The surface covered by this antibody Fv belongs to ThiS, a thiamine biosynthesis protein from Saprospira grandis, possibly represented here by a single domain. It combines a nonpolar patch, formed largely by strands, with a rim of polar loops. Structures and effects on binding alike come from prediction, so treat them as presumably reasonable guesses rather than measurements.

Target sequence: MLQDSHTYAIKEPPKLLSSMPNAIQIFLNGQAMSCPQNYSLFQLLQQLKKENEGGLALALNQEVIPKALWANTFLKNQDQVLLITATQGG

Starting Fv: VH: EVQLVESGGGLVQPGGSLRLSCAASGFTDNNPFMHWVRQSPGKGLEWVARISANNEFIRYADSVKGRFTISADTSKNTAYLQMNSLRAEDTAIYYCSRDNQQFPLVLAYWGQGTLVTVSS VL: DIQMTQSPILLSASVGDRVTITCRASQDVEFFLAWYQQRTNGSPRLLIYSTSNLASGVPSRFSGSRSGTDFTLTISSLQPEDIADYYCQQGFQFPYTFGAGTKVEIK

This is the structural model for those sequences.
Amino acid sequence: MLQDSHTYAIKEPPKLLSSMPNAIQIFLNGQAMSCPQNYSLFQLLQQLKKENEGGLALALNQEVIPKALWANTFLKNQDQVLLITATQGG
Amino acid sequence: EVQLVESGGGLVQPGGSLRLSCAASGFTDNNPFMHWVRQSPGKGLEWVARISANNEFIRYADSVKGRFTISADTSKNTAYLQMNSLRAEDTAIYYCSRDNQQFPLVLAYWGQGTLVTVSS
Amino acid sequence: DIQMTQSPILLSASVGDRVTITCRASQDVEFFLAWYQQRTNGSPRLLIYSTSNLASGVPSRFSGSRSGTDFTLTISSLQPEDIADYYCQQGFQFPYTFGAGTKVEIK
């Protein structure tokens, strides 16, 4: 079964974020992106406009992070983030 | 065609050391997690260790911490398991395994396995 | 560690039978449950990921389902090539843990 039903398009790269001092590189579902140093998983979801979307799971470096910990889990350079839908396509 | 090939298994005495290799070929993604999983009659399938391609994200099973070291060489598409202070209970077939971004958080690909026997 | 309790240990059935294997997690693992097949002298092969999704190339007679912490692998019509050991595995938290396996054989 296909899993790319939750694939999203970022309208454009956040140019301001790529120019910030101490920006880090992370990978979201395999796609490289820049974000500020010390960004939380919750802040990442806010940037993606998915903080209120139900049925999501996050994994950080192949470890599931419970929703209660998203606001207090902070990204590091080269982190691999998986944004996973609880059911495929919906 | 994707392939994982383990090597380096053999017979070793307790307290000895052995280095396993896992050569990967045919994969197109750049940031795999590589795993070692072992299988024995007494304990069945037991996850051992995993590593990210850049060597930064490493986990070990408690039973091997301090004795085993996992590493990866991206230039050779190869993962390694250095096994020190081997014990009889480490006797098993050792498989390497690899994730797939399409199938998240699972052991999507497996090699053929290499036998490690720890015996006097 | 999360314990995965698999039953039955041995399952004997006839070709064409519906076969059900169960796996119970000792705590909630959400949908992060996979099933593997291992034929004699072979390596494990991924069958099902995320509870119910078939891996590429897996016949549609295989299916997976969940009720709370109980997970089920079903083979709707057993075929001779399905003689194998079957294992569940949770991917919710490290260490990843496996069930002890179910041997499926033809009577």

Numbering runs sequentially along each chain, not by an antibody scheme. Binder residues carry VH or VL, and all others belong to the target.

At the start, VL Phe31, VL Phe32, VL Phe92, VH Pro104 and VH Leu105 share the patch formed by Ala57, Ala59, Val64, Ile84 and Ala86. On the rim, VH Arg50 and VH Arg59 form salt bridges with Glu63, and VH Asp99 hydrogen-bonds to Gln62. Each variant is made from the best design so far, the incumbent, and compared with it.

The first variant changes VL phenylalanine 32 to tyrosine, and it ranks worse. The phenylalanine in CDR-L1 lies against Ala57, Val64 and Ile84, whereas the variant cannot be placed reliably on the target. The only addition is a hydroxyl, which probably finds little room or no partner among these nonpolar side chains.

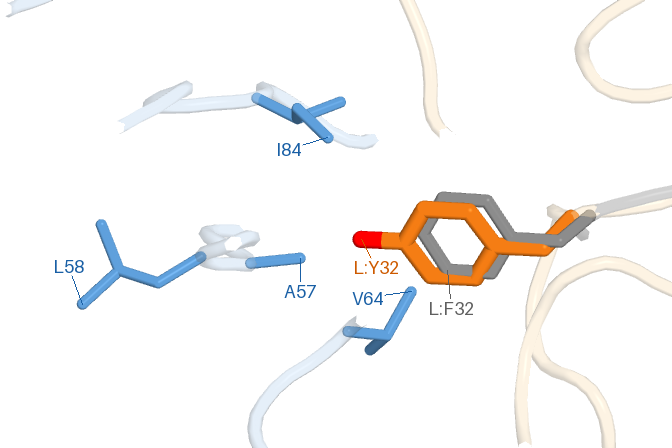
VL phenylalanine 32 to tyrosine beside Ala57, Val64 and Ile84, with the old side chain gray, the new one orange and target residues blue. The close-ups each come from a single predicted structure, whose polar contacts are dashed; the text counts only contacts that most of the models share.

Changing VL phenylalanine 31 to methionine, VL tyrosine 49 to threonine and VL asparagine 53 to tyrosine leaves the ranking about level. The methionine keeps Ile84 and Ala86 but gives up Ala57, and the other positions lose only glancing contacts. The binder shifts, with VH Leu105 gaining a backbone hydrogen bond to Gln62 and VL Phe92 reaching Pro66. Gains and losses may cancel, and the incumbent stays.

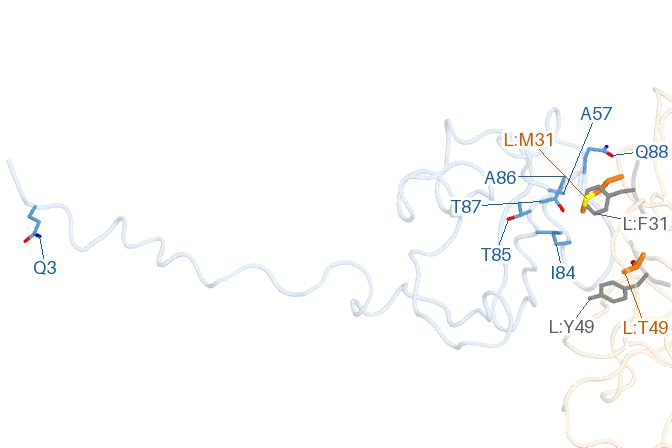
VL phenylalanine 31 to methionine and VL tyrosine 49 to threonine, near Ala57, Ile84, Ala86 and Gln88.

VL asparagine 53 to aspartate, on its own, has a neutral predicted effect. This CDR-L2 residue only grazes Gln88, and the aspartate makes no lasting contact, so the new charge seems to have nothing to act on.

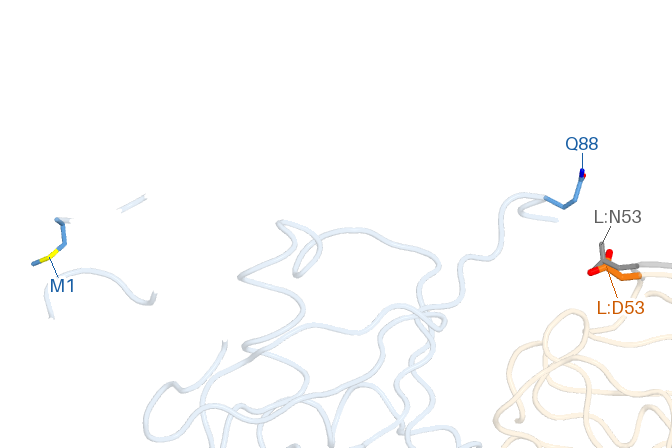
VL asparagine 53 to aspartate, near Met1 and Gln88.

With the opposite charge, VL asparagine 53 to arginine, the design again ranks about the same. The arginine brushes Thr87, and VH Pro104 picks up Leu82. This edge position appears indifferent to charge for now, and neither mutation is kept.

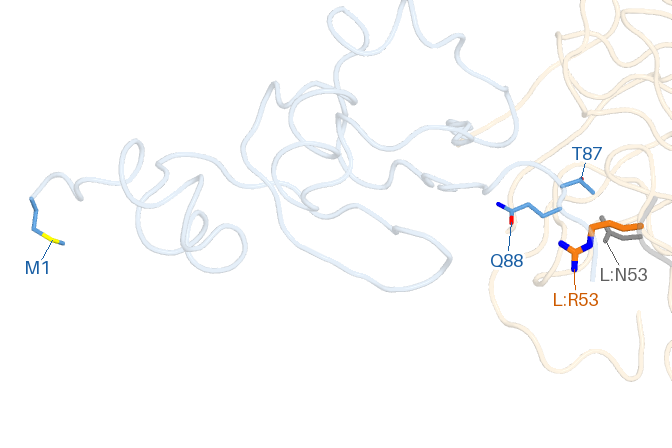
VL asparagine 53 to arginine, near Thr87 and Gln88.

A variant pairing VH phenylalanine 33 to glutamate with VL phenylalanine 92 to asparagine underperforms in silico. The VH ring rests on Asn61, Gln62 and Gln80, and the VL ring covers Val64. With both replaced by smaller polar groups, the binding mode becomes uncertain. Lost packing is a likely cause, though either site could be responsible.

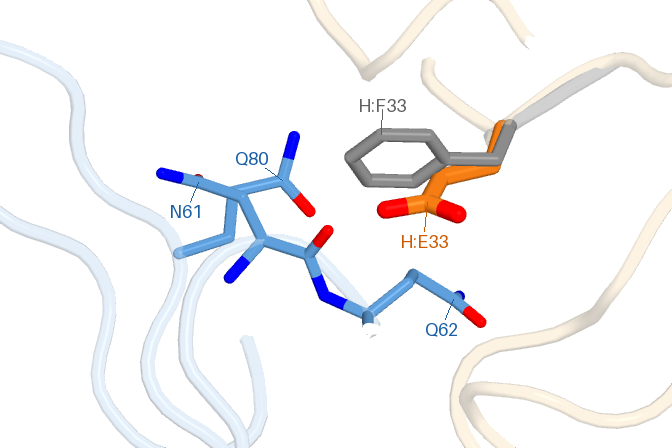
VH phenylalanine 33 to glutamate, laid onto the earlier pose, with Asn61, Gln62 and Gln80.

Together, VH leucine 105 to lysine, VL phenylalanine 31 to leucine and VL phenylalanine 94 to methionine are expected to reduce affinity greatly. No dependable complex emerges. The leucine in CDR-H3 sits against Ala59 and Gln62, where burying a charge would plausibly be costly. However, the rings over Ile84 and Glu63 disappear too, so the lysine cannot take all the blame.

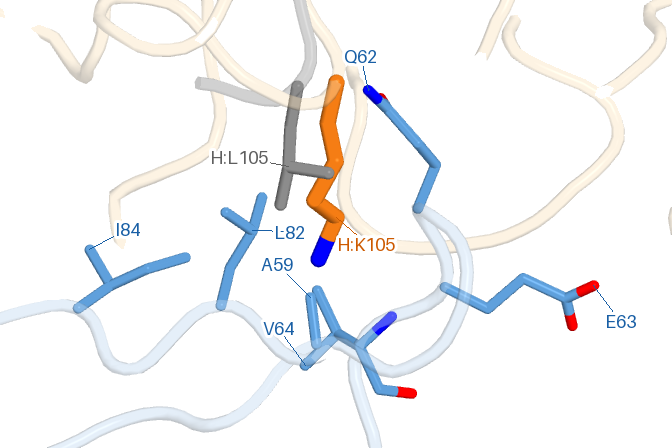
VH leucine 105 to lysine, laid onto the earlier pose, among Ala59, Gln62, Val64 and Ile84.

The predicted effect of VL phenylalanine 32 to serine with VL phenylalanine 94 to leucine is strongly negative, and the placement is again unreliable. Serine is small and polar, a poor cover for Ala57, Val64 and Ile84. The leucine also removes the flat ring lying along Glu63, and both losses may contribute.

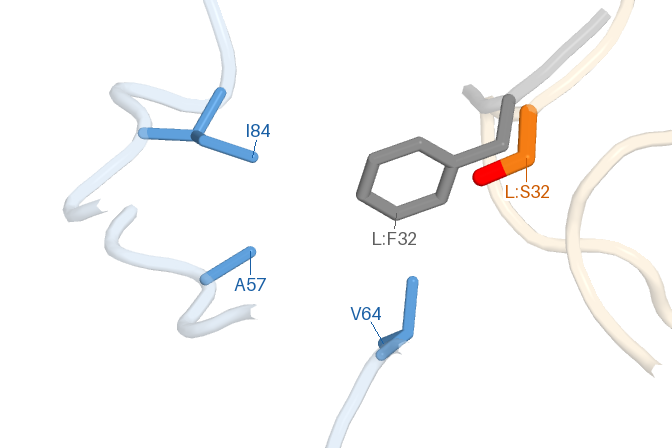
VL phenylalanine 32 to serine, laid onto the earlier pose, facing Ala57, Val64 and Ile84.

Next come VH asparagine 31 to glutamine, VH aspartate 99 to serine and VH leucine 105 to isoleucine, which rank far worse. The original residues respectively skim Gln80, hydrogen-bond to Gln62 and nestle between Ala59 and Gln62. The variant has no trustworthy pose to inspect, but altering both neighbours of Gln62 may spoil a close fit. Isoleucine branches nearer the backbone than leucine, so even that swap changes shape.

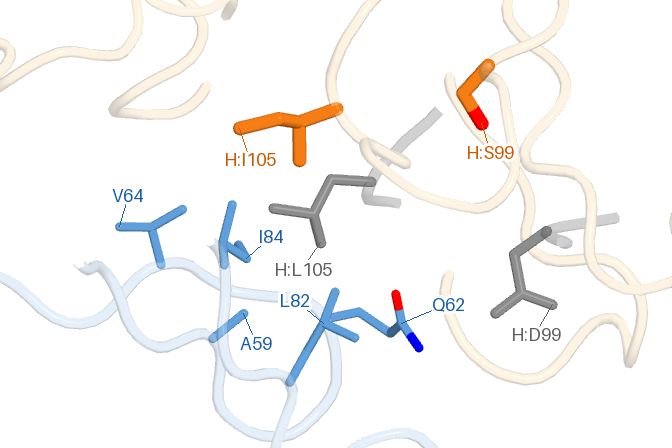
VH leucine 105 to isoleucine and VH aspartate 99 to serine, around Ala59, Gln62 and Ile84.

The variant with VH glutamine 101 to valine and VL phenylalanine 92 to isoleucine outperforms the incumbent in silico. Where the glutamine only skirts Asn29 and Gly30, the valine settles against Asn29 and Leu82, and the isoleucine still covers Val64. VH Leu105 also reaches Ile84, and VL Phe94 reaches Gln62. Broader nonpolar packing is a reasonable explanation, although the mutations are not tested separately. Both enter the new incumbent.

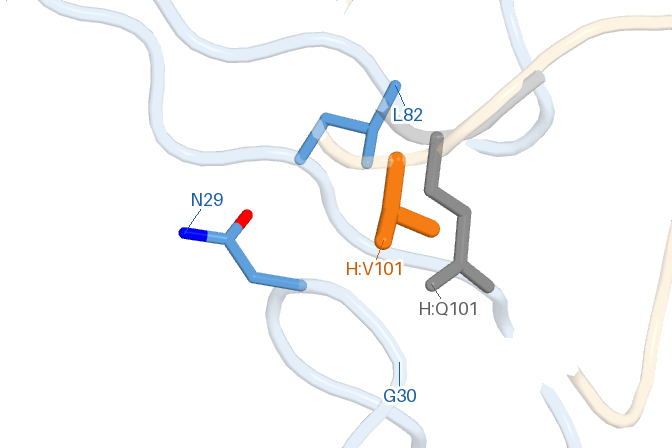
VH glutamine 101 to valine, beside Asn29, Gly30 and Leu82.

VL tyrosine 49 to glutamine combined with VL isoleucine 92 to valine ranks much worse, leaving the docking in doubt. Valine is a carbon shorter and may cover Val64 less well. The framework tyrosine hardly meets Gln88, but might support nearby loops. These small contacts do not readily explain so large a drop.

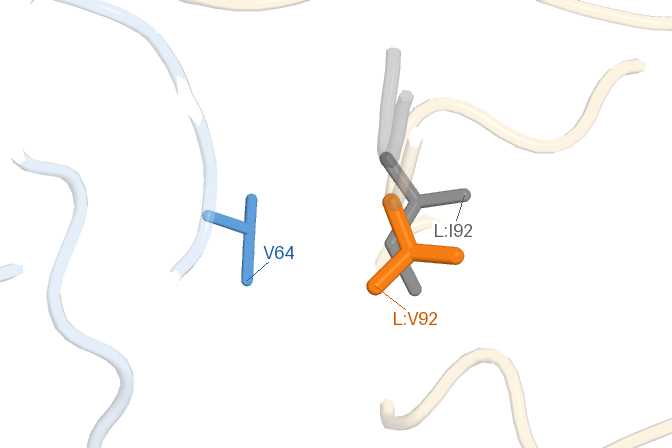
VL isoleucine 92 to valine, opposite Val64.

A variant carrying VH phenylalanine 57 to leucine, VH leucine 105 to arginine and VL glycine 91 to serine underperforms badly in silico. It finds no convincing orientation. Arginine, like the earlier lysine, brings charge to a site that now touches Ala59, Gln62 and Ile84. Losing the ring on Asn61 and adding a side chain near Val64 could also hurt.

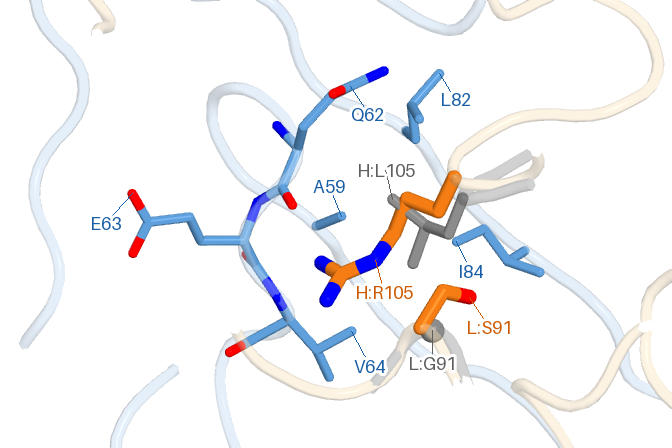
VH leucine 105 to arginine and VL glycine 91 to serine, laid onto the earlier pose, near Ala59, Gln62, Val64 and Ile84.

For VH asparagine 31 to aspartate with VL glutamate 30 to arginine, the predicted effect is sharply negative. In this incumbent the asparagine hydrogen-bonds to Gln80 and lies against it, while the glutamate is just within reach of Ala57. Aspartate lacks the amide's donor group, and arginine reverses a charge beside the nonpolar patch. Either might explain why the variant has no settled position.

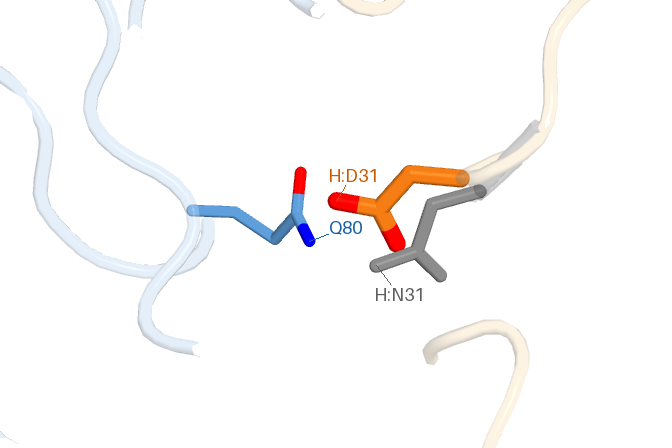
VH asparagine 31 to aspartate, laid onto the earlier pose, next to Gln80.

Mutating VH phenylalanine 33 to threonine, VH aspartate 99 to asparagine and VL asparagine 53 to leucine is expected to reduce affinity. The threonine hydrogen-bonds to Gln62, but the ring's broad packing is gone, as are the bonds from VH Asp99 and VH His35 to Gln62. The leucine trades a bond to the Gln88 backbone for contact with Gly89. The binder moves, reaching Pro66 and Lys67 while VH Pro104 leaves Ile84, apparently a poor exchange.

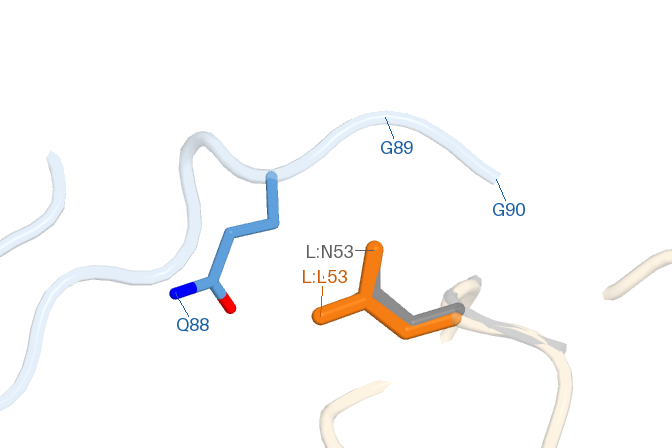
VL asparagine 53 to leucine, with the old binder laid onto the new pose, near Gln88 and Gly89.

The single mutation VL phenylalanine 32 to isoleucine ranks better and is carried forward. The isoleucine only lightly touches Ala57 and Ile84, less than the ring does, so its own contacts do not explain the gain. Nearby, VL Phe31 extends to Leu56, and VL Ser52 hydrogen-bonds to the Thr87 backbone. Perhaps a compact nonpolar residue lets its neighbours settle closer, without the polarity of tyrosine or serine.

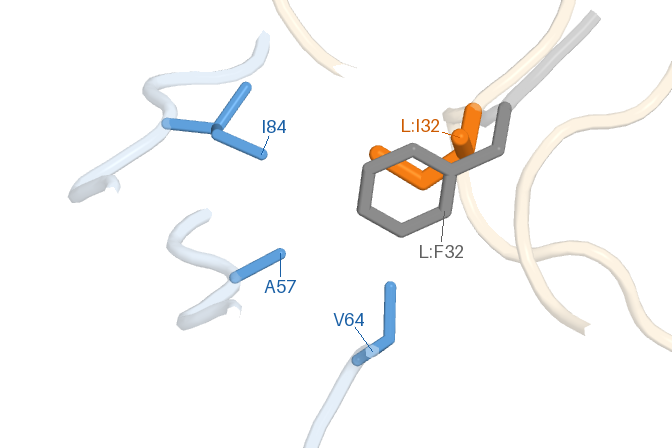
VL phenylalanine 32 to isoleucine, facing Ala57, Val64 and Ile84.

VH phenylalanine 57 to tyrosine, VH aspartate 99 to threonine and VL asparagine 53 to arginine are together expected to enhance affinity, and all are kept. The tyrosine in CDR-H2 stays on Asn61 and adds hydrogen bonds to Asn61, Lys76 and Asp79, while VH Glu56 gains a salt bridge to Lys76. Unlike at VL position 32, a hydroxyl here has polar partners. The threonine and arginine rest on Gln62 and Thr87 respectively, giving up their predecessors' hydrogen bonds. The new network around Lys76 plausibly outweighs those losses, though no variant isolates it.

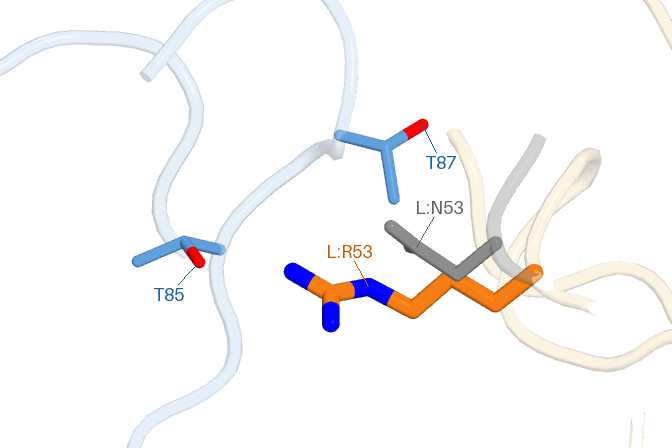
VL asparagine 53 to arginine, beside Thr85 and Thr87.

With VH asparagine 30 to serine and VH valine 106 to serine, the predicted effect is positive, and this variant becomes the incumbent. Neither position holds a steady contact with the target before or after. VH Val101, however, gains Gly30 and recovers Leu82, which it lost in the preceding step. The benefit may be indirect, through the shape of the loops.

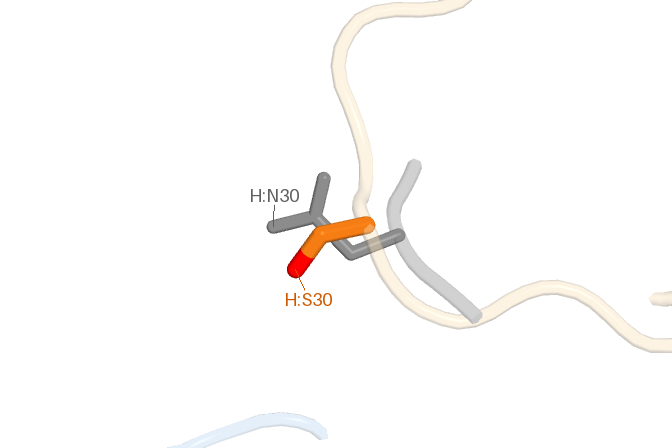
VH asparagine 30 to serine, with no target residue close enough to draw.

The combination of VH alanine 53 to glutamine, VH asparagine 100 to valine and VH proline 104 to serine ranks level with the incumbent. The first two positions stay clear of the target, and the serine meets Ile84 as the proline does. VH Leu105 gains Leu82 and VL Phe31 gains Gly55, but added contacts bring no evident advantage, and the incumbent remains.

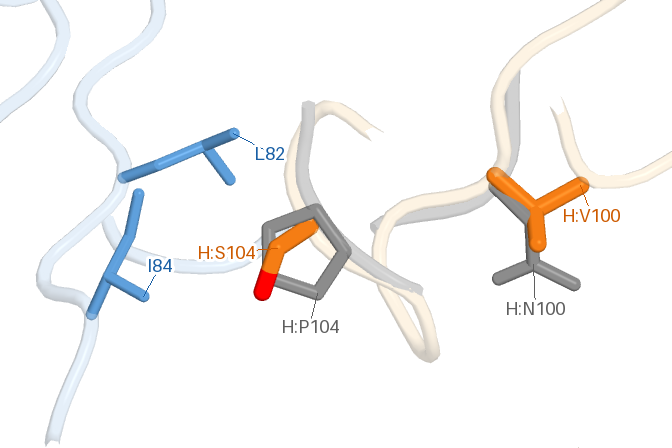
VH proline 104 to serine and VH asparagine 100 to valine, near Leu82 and Ile84.

VH proline 104 to serine with VL glutamine 93 to lysine likewise makes little difference in silico and is not kept. VL position 93 remains off the interface. The serine now only brushes Ile84, while VL Ile32 closes on that residue and VH Leu105 meets Leu82, perhaps making up the loss.

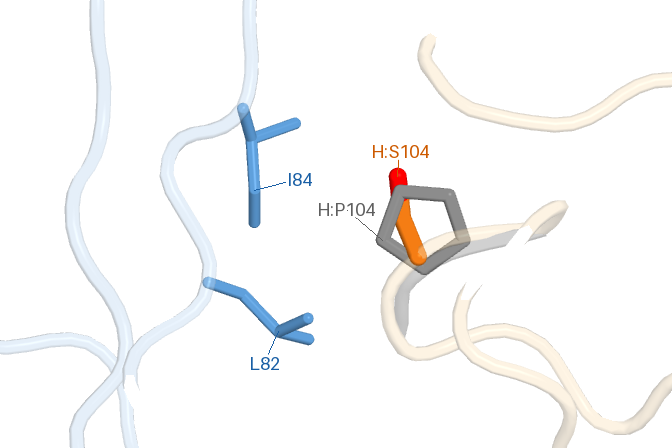
VH proline 104 to serine, near Leu82 and Ile84.

The best design overall is therefore the incumbent carrying VH Ser30, Tyr57, Thr99, Val101 and Ser106 with VL Ile32, Arg53 and Ile92. It ranks far better than the start, and its interface is predicted with confidence.

Final Fv: VH: EVQLVESGGGLVQPGGSLRLSCAASGFTDSNPFMHWVRQSPGKGLEWVARISANNEYIRYADSVKGRFTISADTSKNTAYLQMNSLRAEDTAIYYCSRTNVQFPLSLAYWGQGTLVTVSS VL: DIQMTQSPILLSASVGDRVTITCRASQDVEFILAWYQQRTNGSPRLLIYSTSRLASGVPSRFSGSRSGTDFTLTISSLQPEDIADYYCQQGIQFPYTFGAGTKVEIK

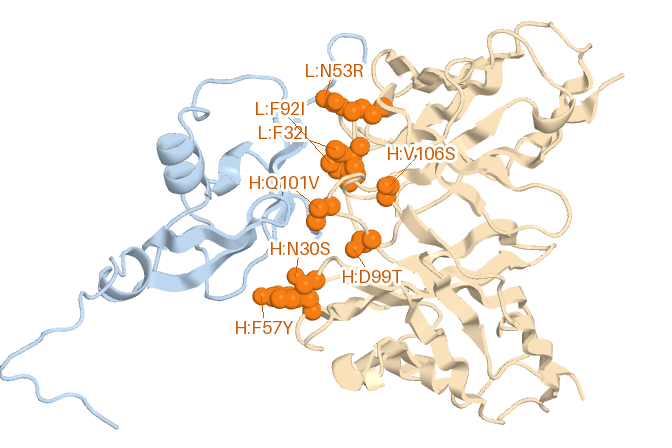
The whole final complex, with the target pale blue, the binder pale orange and side chains that differ from the start as orange spheres.

For this target, the predictions favor nonpolar cover over the strands and matched polar groups around them. The cover comes from VH Leu105 on Ala59, Val64 and Ile84, VL Phe31 across Leu56, Ala57 and Ile84 to Ala86, VL Ile92 on Val64, and VH Val101 on Leu82. VL position 32 does best with a compact nonpolar side chain. On the rim, the favored design keeps VH Phe33 against Asn61 and Gln62, and VH Asn31 on Gln80. Glu63 is met by VH Arg50, VH Arg59 and the ring of VL Phe94, while VH Tyr57 and VH Glu56 engage Lys76. VL position 53 and VH position 104 appear more forgiving.

The predictions argue against a hydroxyl at VL position 32. Less certainly, because these mutations come in groups, they also disfavor charge or altered branching at VH position 105, smaller side chains than isoleucine at VL position 92, and removal of the rings at VH position 33 and VL position 94.